Client: The target is an ArsR/SmtB family metalloregulator transcription factor from Acidobacteriota: MGDSMDARLLGRELNKFFKALSDETRRNILQILERGEHSVGEIVSNFGLAQPTISRHLSVLKEANLVIDERRGQQVIYSLNPEAMAHSAKRFFGEFSHFNGKLA

The starting design is a 94-residue minibinder: DRLAEAAIEILDRNSSVSTIIGLVAFFGLLKKVGASRYIRALRENRDSIESPEDIRDFFKDNFGDDLDELDISDDELEDFAEVAYEIFKRLVNQ

Backbone model:
Amino acid sequence: MGDSMDARLLGRELNKFFKALSDETRRNILQILERGEHSVGEIVSNFGLAQPTISRHLSVLKEANLVIDERRGQQVIYSLNPEAMAHSAKRFFGEFSHFNGKLA
Amino acid sequence: DRLAEAAIEILDRNSSVSTIIGLVAFFGLLKKVGASRYIRALRENRDSIESPEDIRDFFKDNFGDDLDELDISDDELEDFAEVAYEIFKRLVNQ
């Protein structure tokens, strides 16, 4: 029971990581943020997408712990969470056989 | 095992967004096509793979449709190729 619950919780976290990085727009947002923190408006200016669409992508990245948001007045500023990103990547690839069933 | 260890070693040296994207693409393709087929194809072509460009061309030629289904852009294919070549060197050379 405990092992099954722990494995299921790990699978959900690894799913969030993989799903967050499975979209080209979200990958491009991360590349932008690697160069420095940005407001939502600044991020939007890099795409031909509406602001609500970009905000939804940012929420997915935040749920996966890949970005951090900070309120500054009426603006929300986004930046990378590089330690969490590296940690999540190492866990995902280190546990890939359990997540995927097996590696040959 | 060996692939997971290779990925962790790569991340220990370079945990940039580009490297992580390359690794996600590599393991995403591996999940899609199956590890046995993926690794065997690499080993059977090891003498013709001497650069990241060679491995990029190999994957486009053999798994191009699968790469398209994963929505991998041309720039990301370069990130993929660098990572794939590093993993390939570790699998072939030890």

Where do they meet?

Consultant: Binder helices 1 and 2 cover a hydrophobic patch that includes target Phe17, Phe18, Leu21, Ala89, Phe93 and Phe96. At its edges, binder Asp12 forms a salt bridge with target Lys90, and binder Glu76 with target Arg27. Every structure and effect described here is predicted by computer, not measured. Each mutant is compared with the template, the best design so far.

Client: What does D1E/D79A do?

Consultant: Binder Asp1, in a loop, has no stable contact, and Asp79 in helix 5 grazes target Gln31. The pair is computed to be unfavorable. Glu1 gains a backbone hydrogen bond to target Ser97, but Ala79 has no partner and binder Ala4 leaves target Gly94. Either replacement could be responsible.

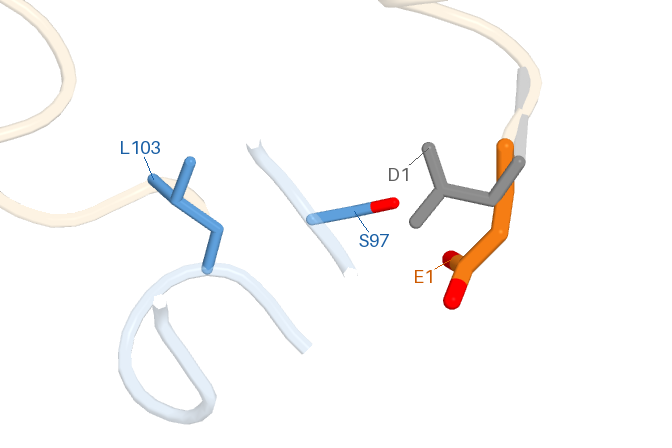
D1E near target Ser97 and Leu103, with the old side chain gray, the new one orange and target residues blue. Throughout, dashed lines are the polar contacts of just the one model drawn; the text goes by what most predictions agree on, which may be fewer bonds.

Client: And I8V?

Consultant: Binder Ile8 in helix 1 only brushes target Lys90 and Gly94. The replacement is computed to be neutral, so the template stays. Valine brushes the same residues, suggesting that the extra carbon adds little, although binder Leu11 loses target Phe93.

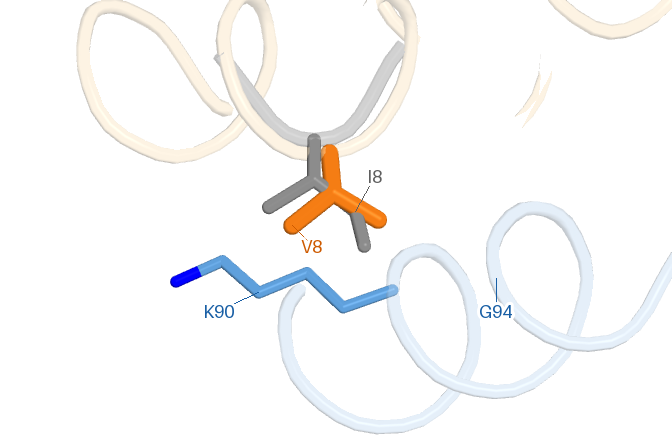
I8V beside target Lys90 and Gly94.

Client: What about S15Y/L30F/I72Y/E76D?

Consultant: Binder loop residues Ser15 and Ile72 graze target Ala86 and Arg27 respectively, Leu30 rests on target Phe96, and Glu76 holds its salt bridge. This mutant is computed to be unfavorable. Both tyrosines pack more fully, Phe30 adds target Asn100, and Asp76 keeps the bridge, so the contacts do not explain the decline.

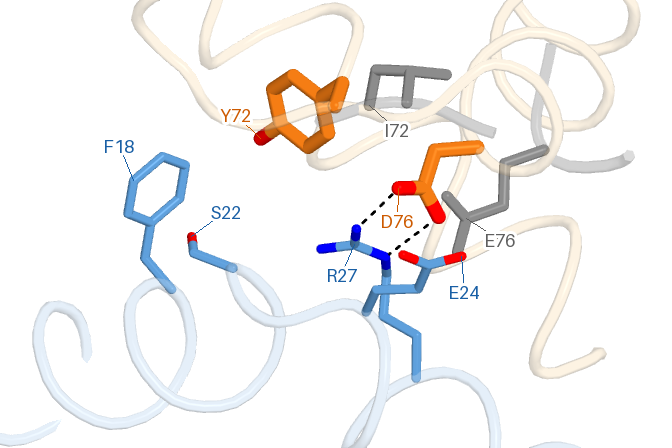
E76D and I72Y with target Phe18, Ser22, Glu24 and Arg27.

Client: How does L3F fare?

Consultant: Binder Leu3 in helix 1 makes no lasting contact with the target. The replacement is computed to be favorable, and it enters the template. Phe3 makes no lasting contact either, which leaves the gain unexplained.

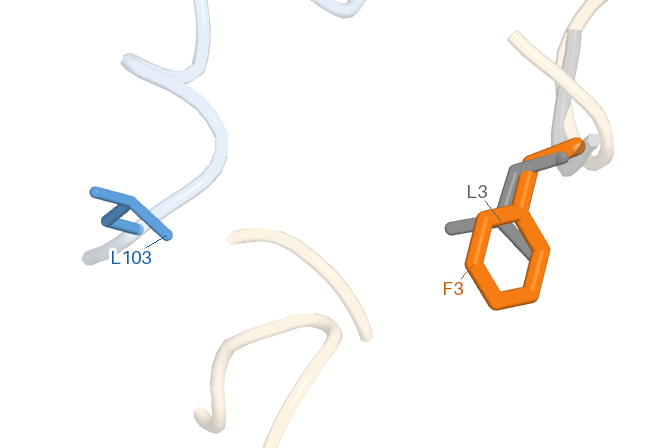
L3F near target Leu103.

Client: What happens with S16T/F27I?

Consultant: Binder Ser16, in a loop, skims target Glu34, while Phe27 in helix 2 lies against target Phe93 and Phe96. Together the replacements are computed to be unfavorable. Thr16 sits much as serine does, and Ile27 keeps both partners and adds target Phe92. A branched side chain may fit these rings less well than phenylalanine, but its effect is not isolated.

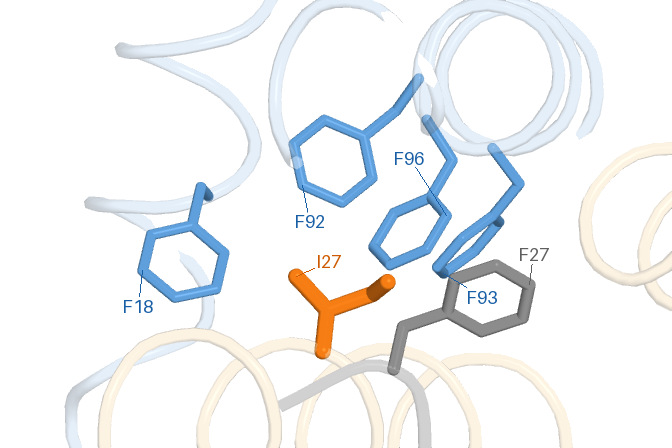
F27I among target Phe18, Phe92, Phe93 and Phe96.

Client: And D1E/L30F/K31R/E76G?

Consultant: In this template, binder Asp1 hydrogen-bonds to target Ser97, Leu30 has no regular partner, Lys31 meets target Asn100, and Glu76 pairs with target Arg27. The combination is computed to be strongly unfavorable. All the new residues make only glancing contact, and binder Asp71 sits near the like charge of target Asp23. Losing the salt bridge and hydrogen bond is a plausible cause, and glycine may also loosen helix 5.

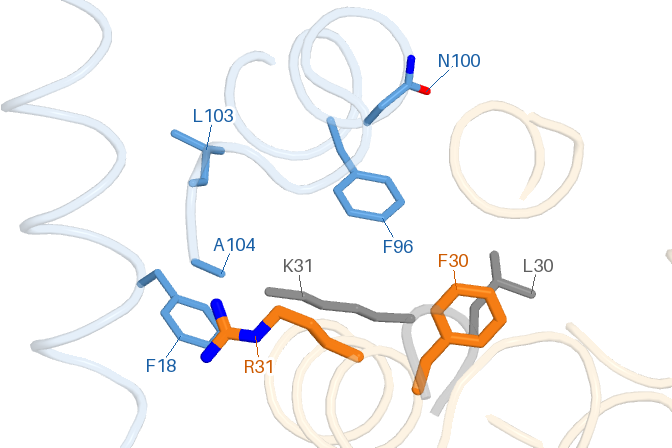
K31R and L30F with target Phe18, Phe96 and Asn100.

Client: What does F27E do?

Consultant: It removes the binder ring that meets target Phe93 and Phe96, and that is computed to be unfavorable. Glu27 still lies against both, plus target Phe92. In this pose, the likely cost is a carboxylate placed among aromatic rings without a polar partner.

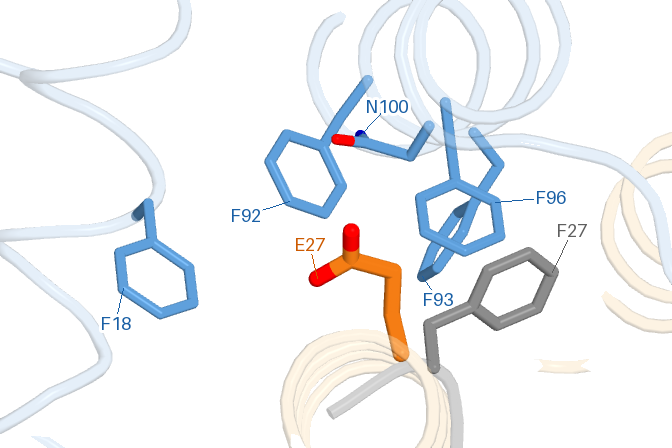
F27E with target Phe92, Phe93 and Phe96.

Client: What about A7M/F27E/G28Q/L30G?

Consultant: Binder Ala7 touches target Phe93, and Phe27 touches target Phe93 and Phe96. Binder Gly28 and Leu30, both in helix 2, have no stable contact. Computed to be favorable, this mutant becomes the template.

The pose shifts. Glu27 now packs against target Phe18 and Phe92 and hydrogen-bonds to target Ser97 and the backbone of His98. Met7 spans target Phe93 and Phe99, Gln28 reaches target Phe18, and Gly30 skims the target's His98 and Phe99. Binder Phe3, Phe26 and Ala35 also gather around target Phe99. Polar partners probably explain why glutamate is now tolerated, though no single replacement can take the credit.

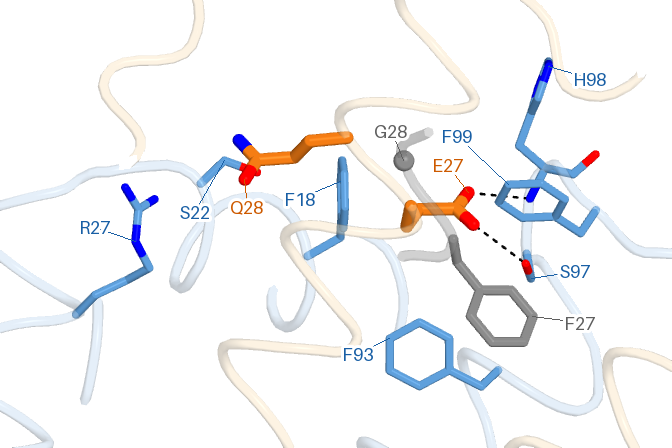
F27E and G28Q with target Phe18, Ser97, His98 and Phe99.

Client: How does A4D/I21L/R43L/E76K compare?

Consultant: Binder Ala4 sits on target Gly94, Ile21 on target Arg27 and Gln31, and Arg43 lightly on the target's C-terminus. Glu76 bridges to target Arg27. The result is computed to be strongly unfavorable. Asp4 only grazes target Phe93, Leu21 loses target Gln31, Leu43 has no partner, and Lys76 hardly reaches the arginine. Turning a salt bridge into a pair of positive charges probably contributes.

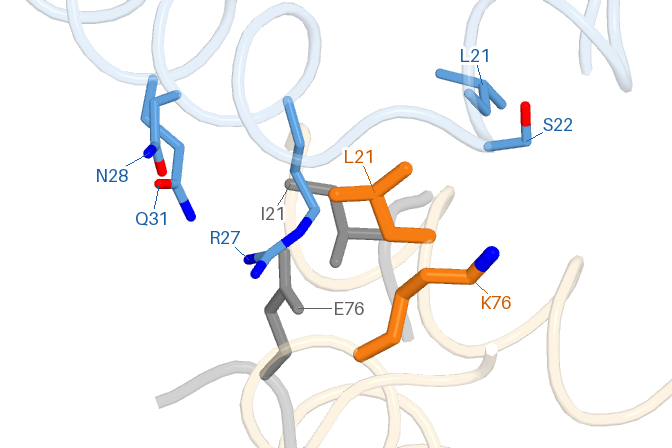
I21L and E76K around target Arg27 and Gln31.

Client: And F3A/I21T?

Consultant: Binder Phe3 now lies against target Phe99 and Leu103, and Ile21 against target Arg27 and Gln31. Shrinking both is computed to be unfavorable. Ala3 loses target Leu103, and Thr21 loses target Gln31. Reduced nonpolar packing at either position could account for it.

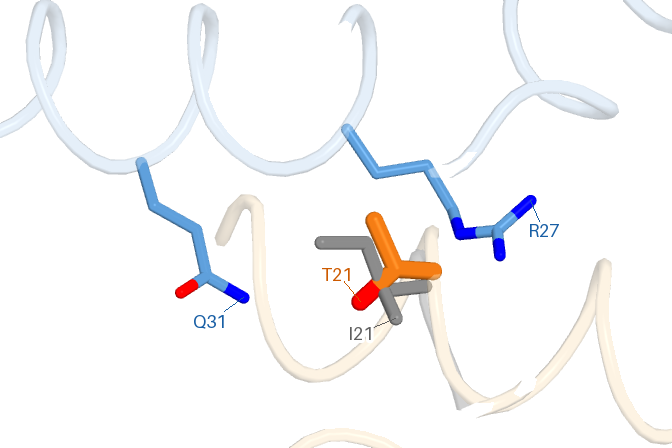
I21T beside target Arg27 and Gln31.

Client: What does D71F change?

Consultant: Binder Asp71, in a loop, lies near the like charge of target Glu24, and its backbone hydrogen-bonds to target Arg27. The effect is computed to be neutral, and the template is unchanged. Phe71 removes the repulsion and keeps the backbone bond, so this side chain appears to matter little.

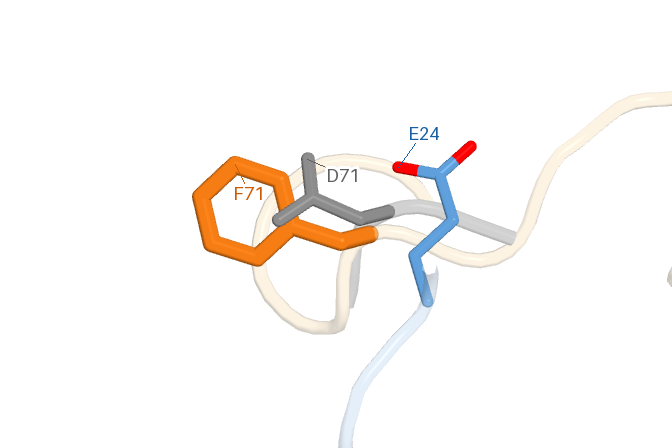
D71F near target Glu24.

Client: What about I8V/Y38M?

Consultant: Binder Ile8 skims target Lys90 and Gly94, and Tyr38 in helix 3 meets target Phe99. This pair is computed to be favorable, and both are carried forward. Each keeps its contacts, while binder Glu27 adds target Phe93 and binder Glu76 nears the like charge of target Glu24. Since I8V alone is neutral in the starting design, flexible Met38 may be the useful change, but it is not tested alone.

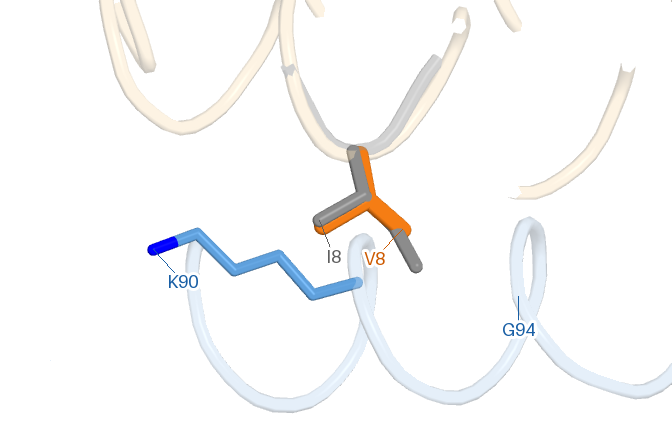
I8V with target Lys90 and Gly94.

Client: How does D1L/S15N/L23G/A35L fare?

Consultant: Binder Asp1 touches target Asn100 and hydrogen-bonds to the backbone of target Gly101. Ser15 grazes target Ala86, Leu23 covers target Phe93, and Ala35 fits against target Phe99 and Lys102. The mutant is computed to be strongly unfavorable. Asn15 packs against target Ala86, but Leu1 and Leu35 lose their partners and Gly23 scarcely reaches its own. Binder Met7 and Phe26 also leave target Phe99. A disrupted hold on the target's C-terminal loop is a likely cause, alongside the lost leucine packing.

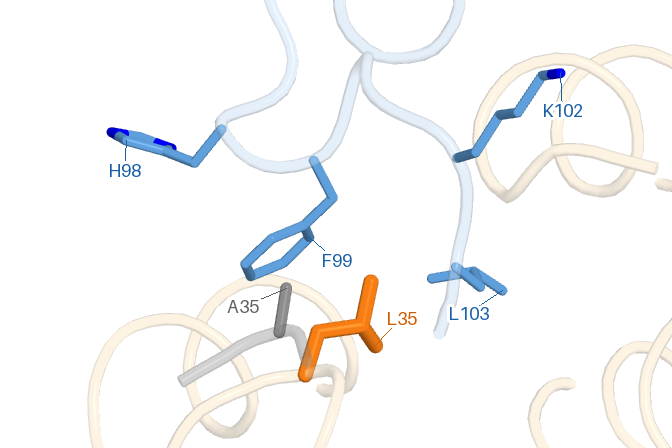
A35L with target His98, Phe99, Lys102 and Leu103.

Client: And L11Q/D12E/V24W/L91V?

Consultant: Binder Leu11 meets target Ala89 and Lys90, and Asp12 bridges to that lysine. Val24 sits on target Phe17, Phe18 and Leu21, and binder Leu91 on target Leu103. Overall this is computed to be neutral, so it is not kept. Gln11 hydrogen-bonds to target Ser88 and nearby backbone, and Trp24 leaves target Phe17 but reaches target Ser22, Arg27 and Phe93. Binder Glu12 and Val91 lose contact. Gains and losses may cancel.

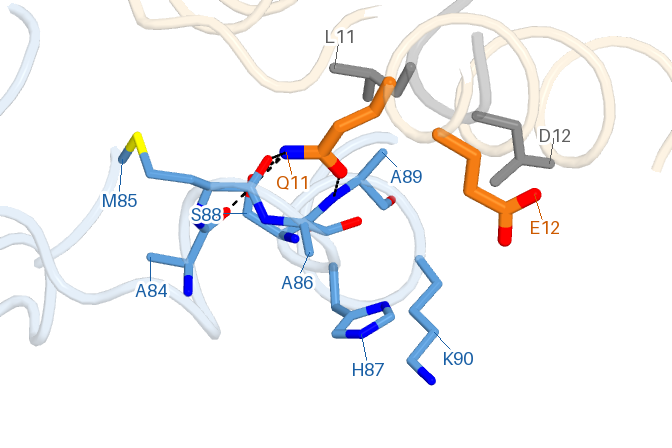
L11Q and D12E along target Ala84 through Lys90.

Client: What happens with S18E?

Consultant: Binder Ser18 in helix 2 lightly touches target Gln31 and Glu34. Computed to be neutral, the replacement is left out. Glu18 lies near the negative charge of target Glu34, perhaps with enough solvent around it to soften the repulsion.

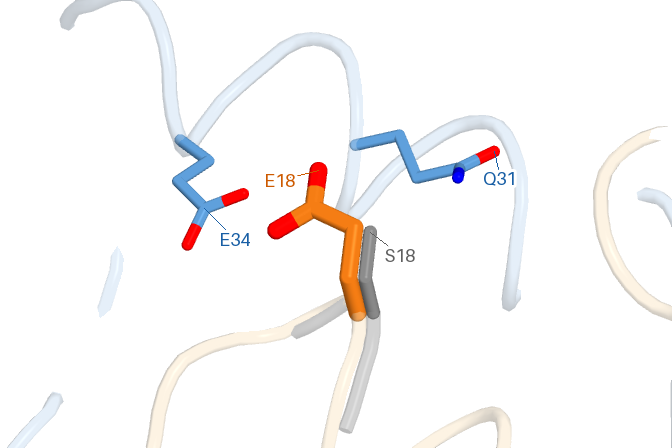
S18E beside target Gln31 and Glu34.

Client: What about I21T/V24L/K31H/S36Y?

Consultant: Binder Ile21 meets target Arg27 and Gln31, and Val24 meets target Phe17, Phe18 and Leu21. Binder Lys31 rests on target His98, and Ser36 grazes target Lys102. The set is computed to be unfavorable. Thr21 loses target Gln31, Leu24 trades target Phe17 for Phe93, His31 adds a hydrogen bond to target His98, and Tyr36 has no partner. Suspicion again falls on I21T, without proof.

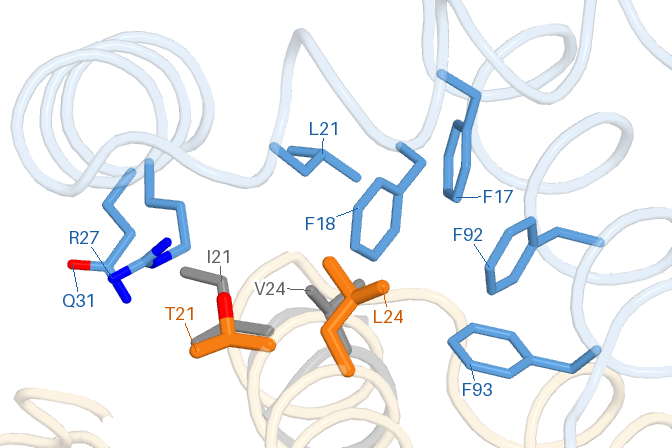
V24L and I21T with target Phe17, Phe18, Arg27, Gln31 and Phe93.

Client: And K31T?

Consultant: Binder Lys31 in helix 2 lies against target His98. Threonine is computed to be neutral there and is not adopted. It keeps the packing and adds a hydrogen bond to that histidine, which may merely replace one with water.

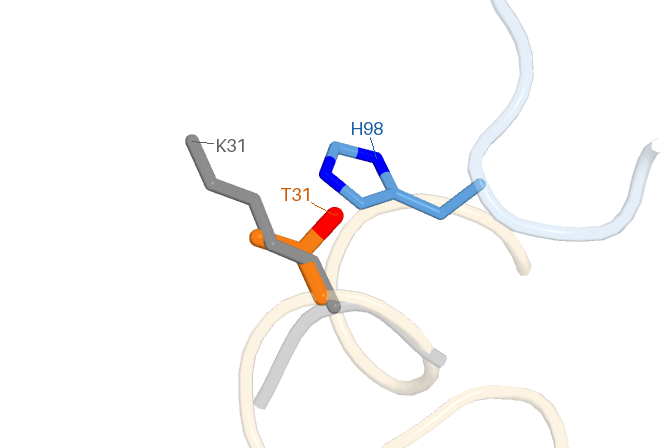
K31T beside target His98.

Client: How does F3M/S36W compare?

Consultant: Binder Phe3 contacts target Phe99 and Leu103, while Ser36 in helix 3 brushes target Lys102. The pair is computed to be neutral, leaving the template as it is. Met3 keeps only target Phe99, Trp36 remains peripheral, and binder Lys31 gains target Phe18. Methionine may be large enough to stand in for the ring.

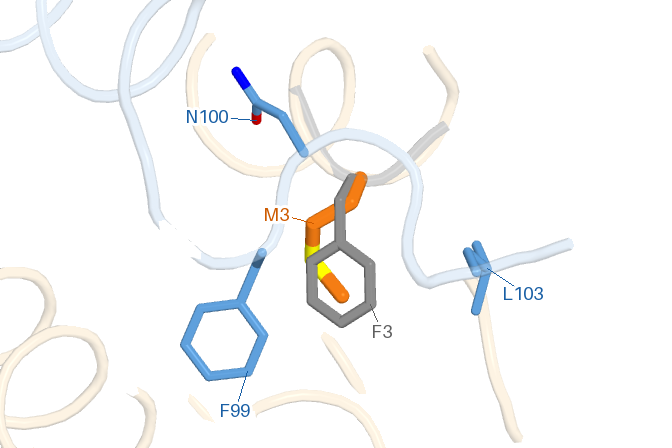
F3M with target Phe99, Asn100 and Leu103.

Client: Which design is best overall?

Consultant: The one carrying L3F/A7M/I8V/F27E/G28Q/L30G/Y38M. It is computed to be far more favorable than the start, and its interface is predicted with confidence: DRFAEAMVEILDRNSSVSTIIGLVAFEQLGKKVGASRMIRALRENRDSIESPEDIRDFFKDNFGDDLDELDISDDELEDFAEVAYEIFKRLVNQ

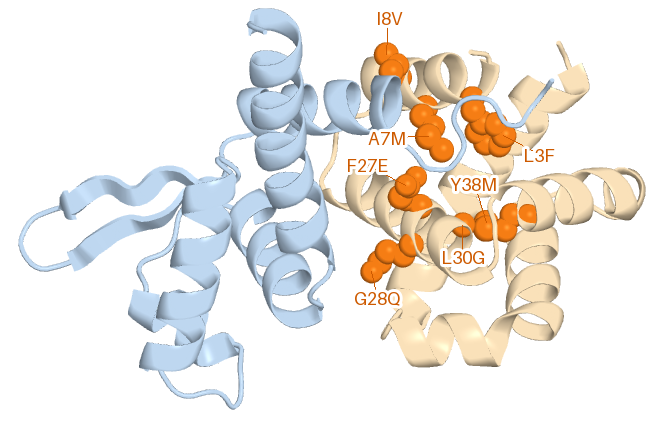
The whole final complex, with the target pale blue, the binder pale orange and side chains that differ from the start as orange spheres.

Client: What does this target want from a binder?

Consultant: The predictions favor a nonpolar face, made of binder Met7, Ile20, Leu23 and Val24, over the patch around target Phe17, Phe18 and Phe93. Beside it, binder Val17 and Ile21 pack against target Gln31, and an acidic residue at binder position 76 pairs with target Arg27.

They also favor enclosing target Phe99 with hydrophobic side chains at binder positions 3, 7, 26, 38 and 39, plus a small alanine at 35. Binder Asp1 and Glu27 supply hydrogen bonds to the same target loop, although glutamate at 27 appears suitable only when the pose gives it polar partners. Binder positions 8, 18, 31 and 71 tolerate the single replacements tried.

On the evidence of combined replacements, the predictions argue against removing or reversing the charge at binder position 76, replacing Ile21, stripping the side chain from Leu23, or enlarging Ala35. They favor keeping those contacts over adding bulk or hydrogen bonds at the rim.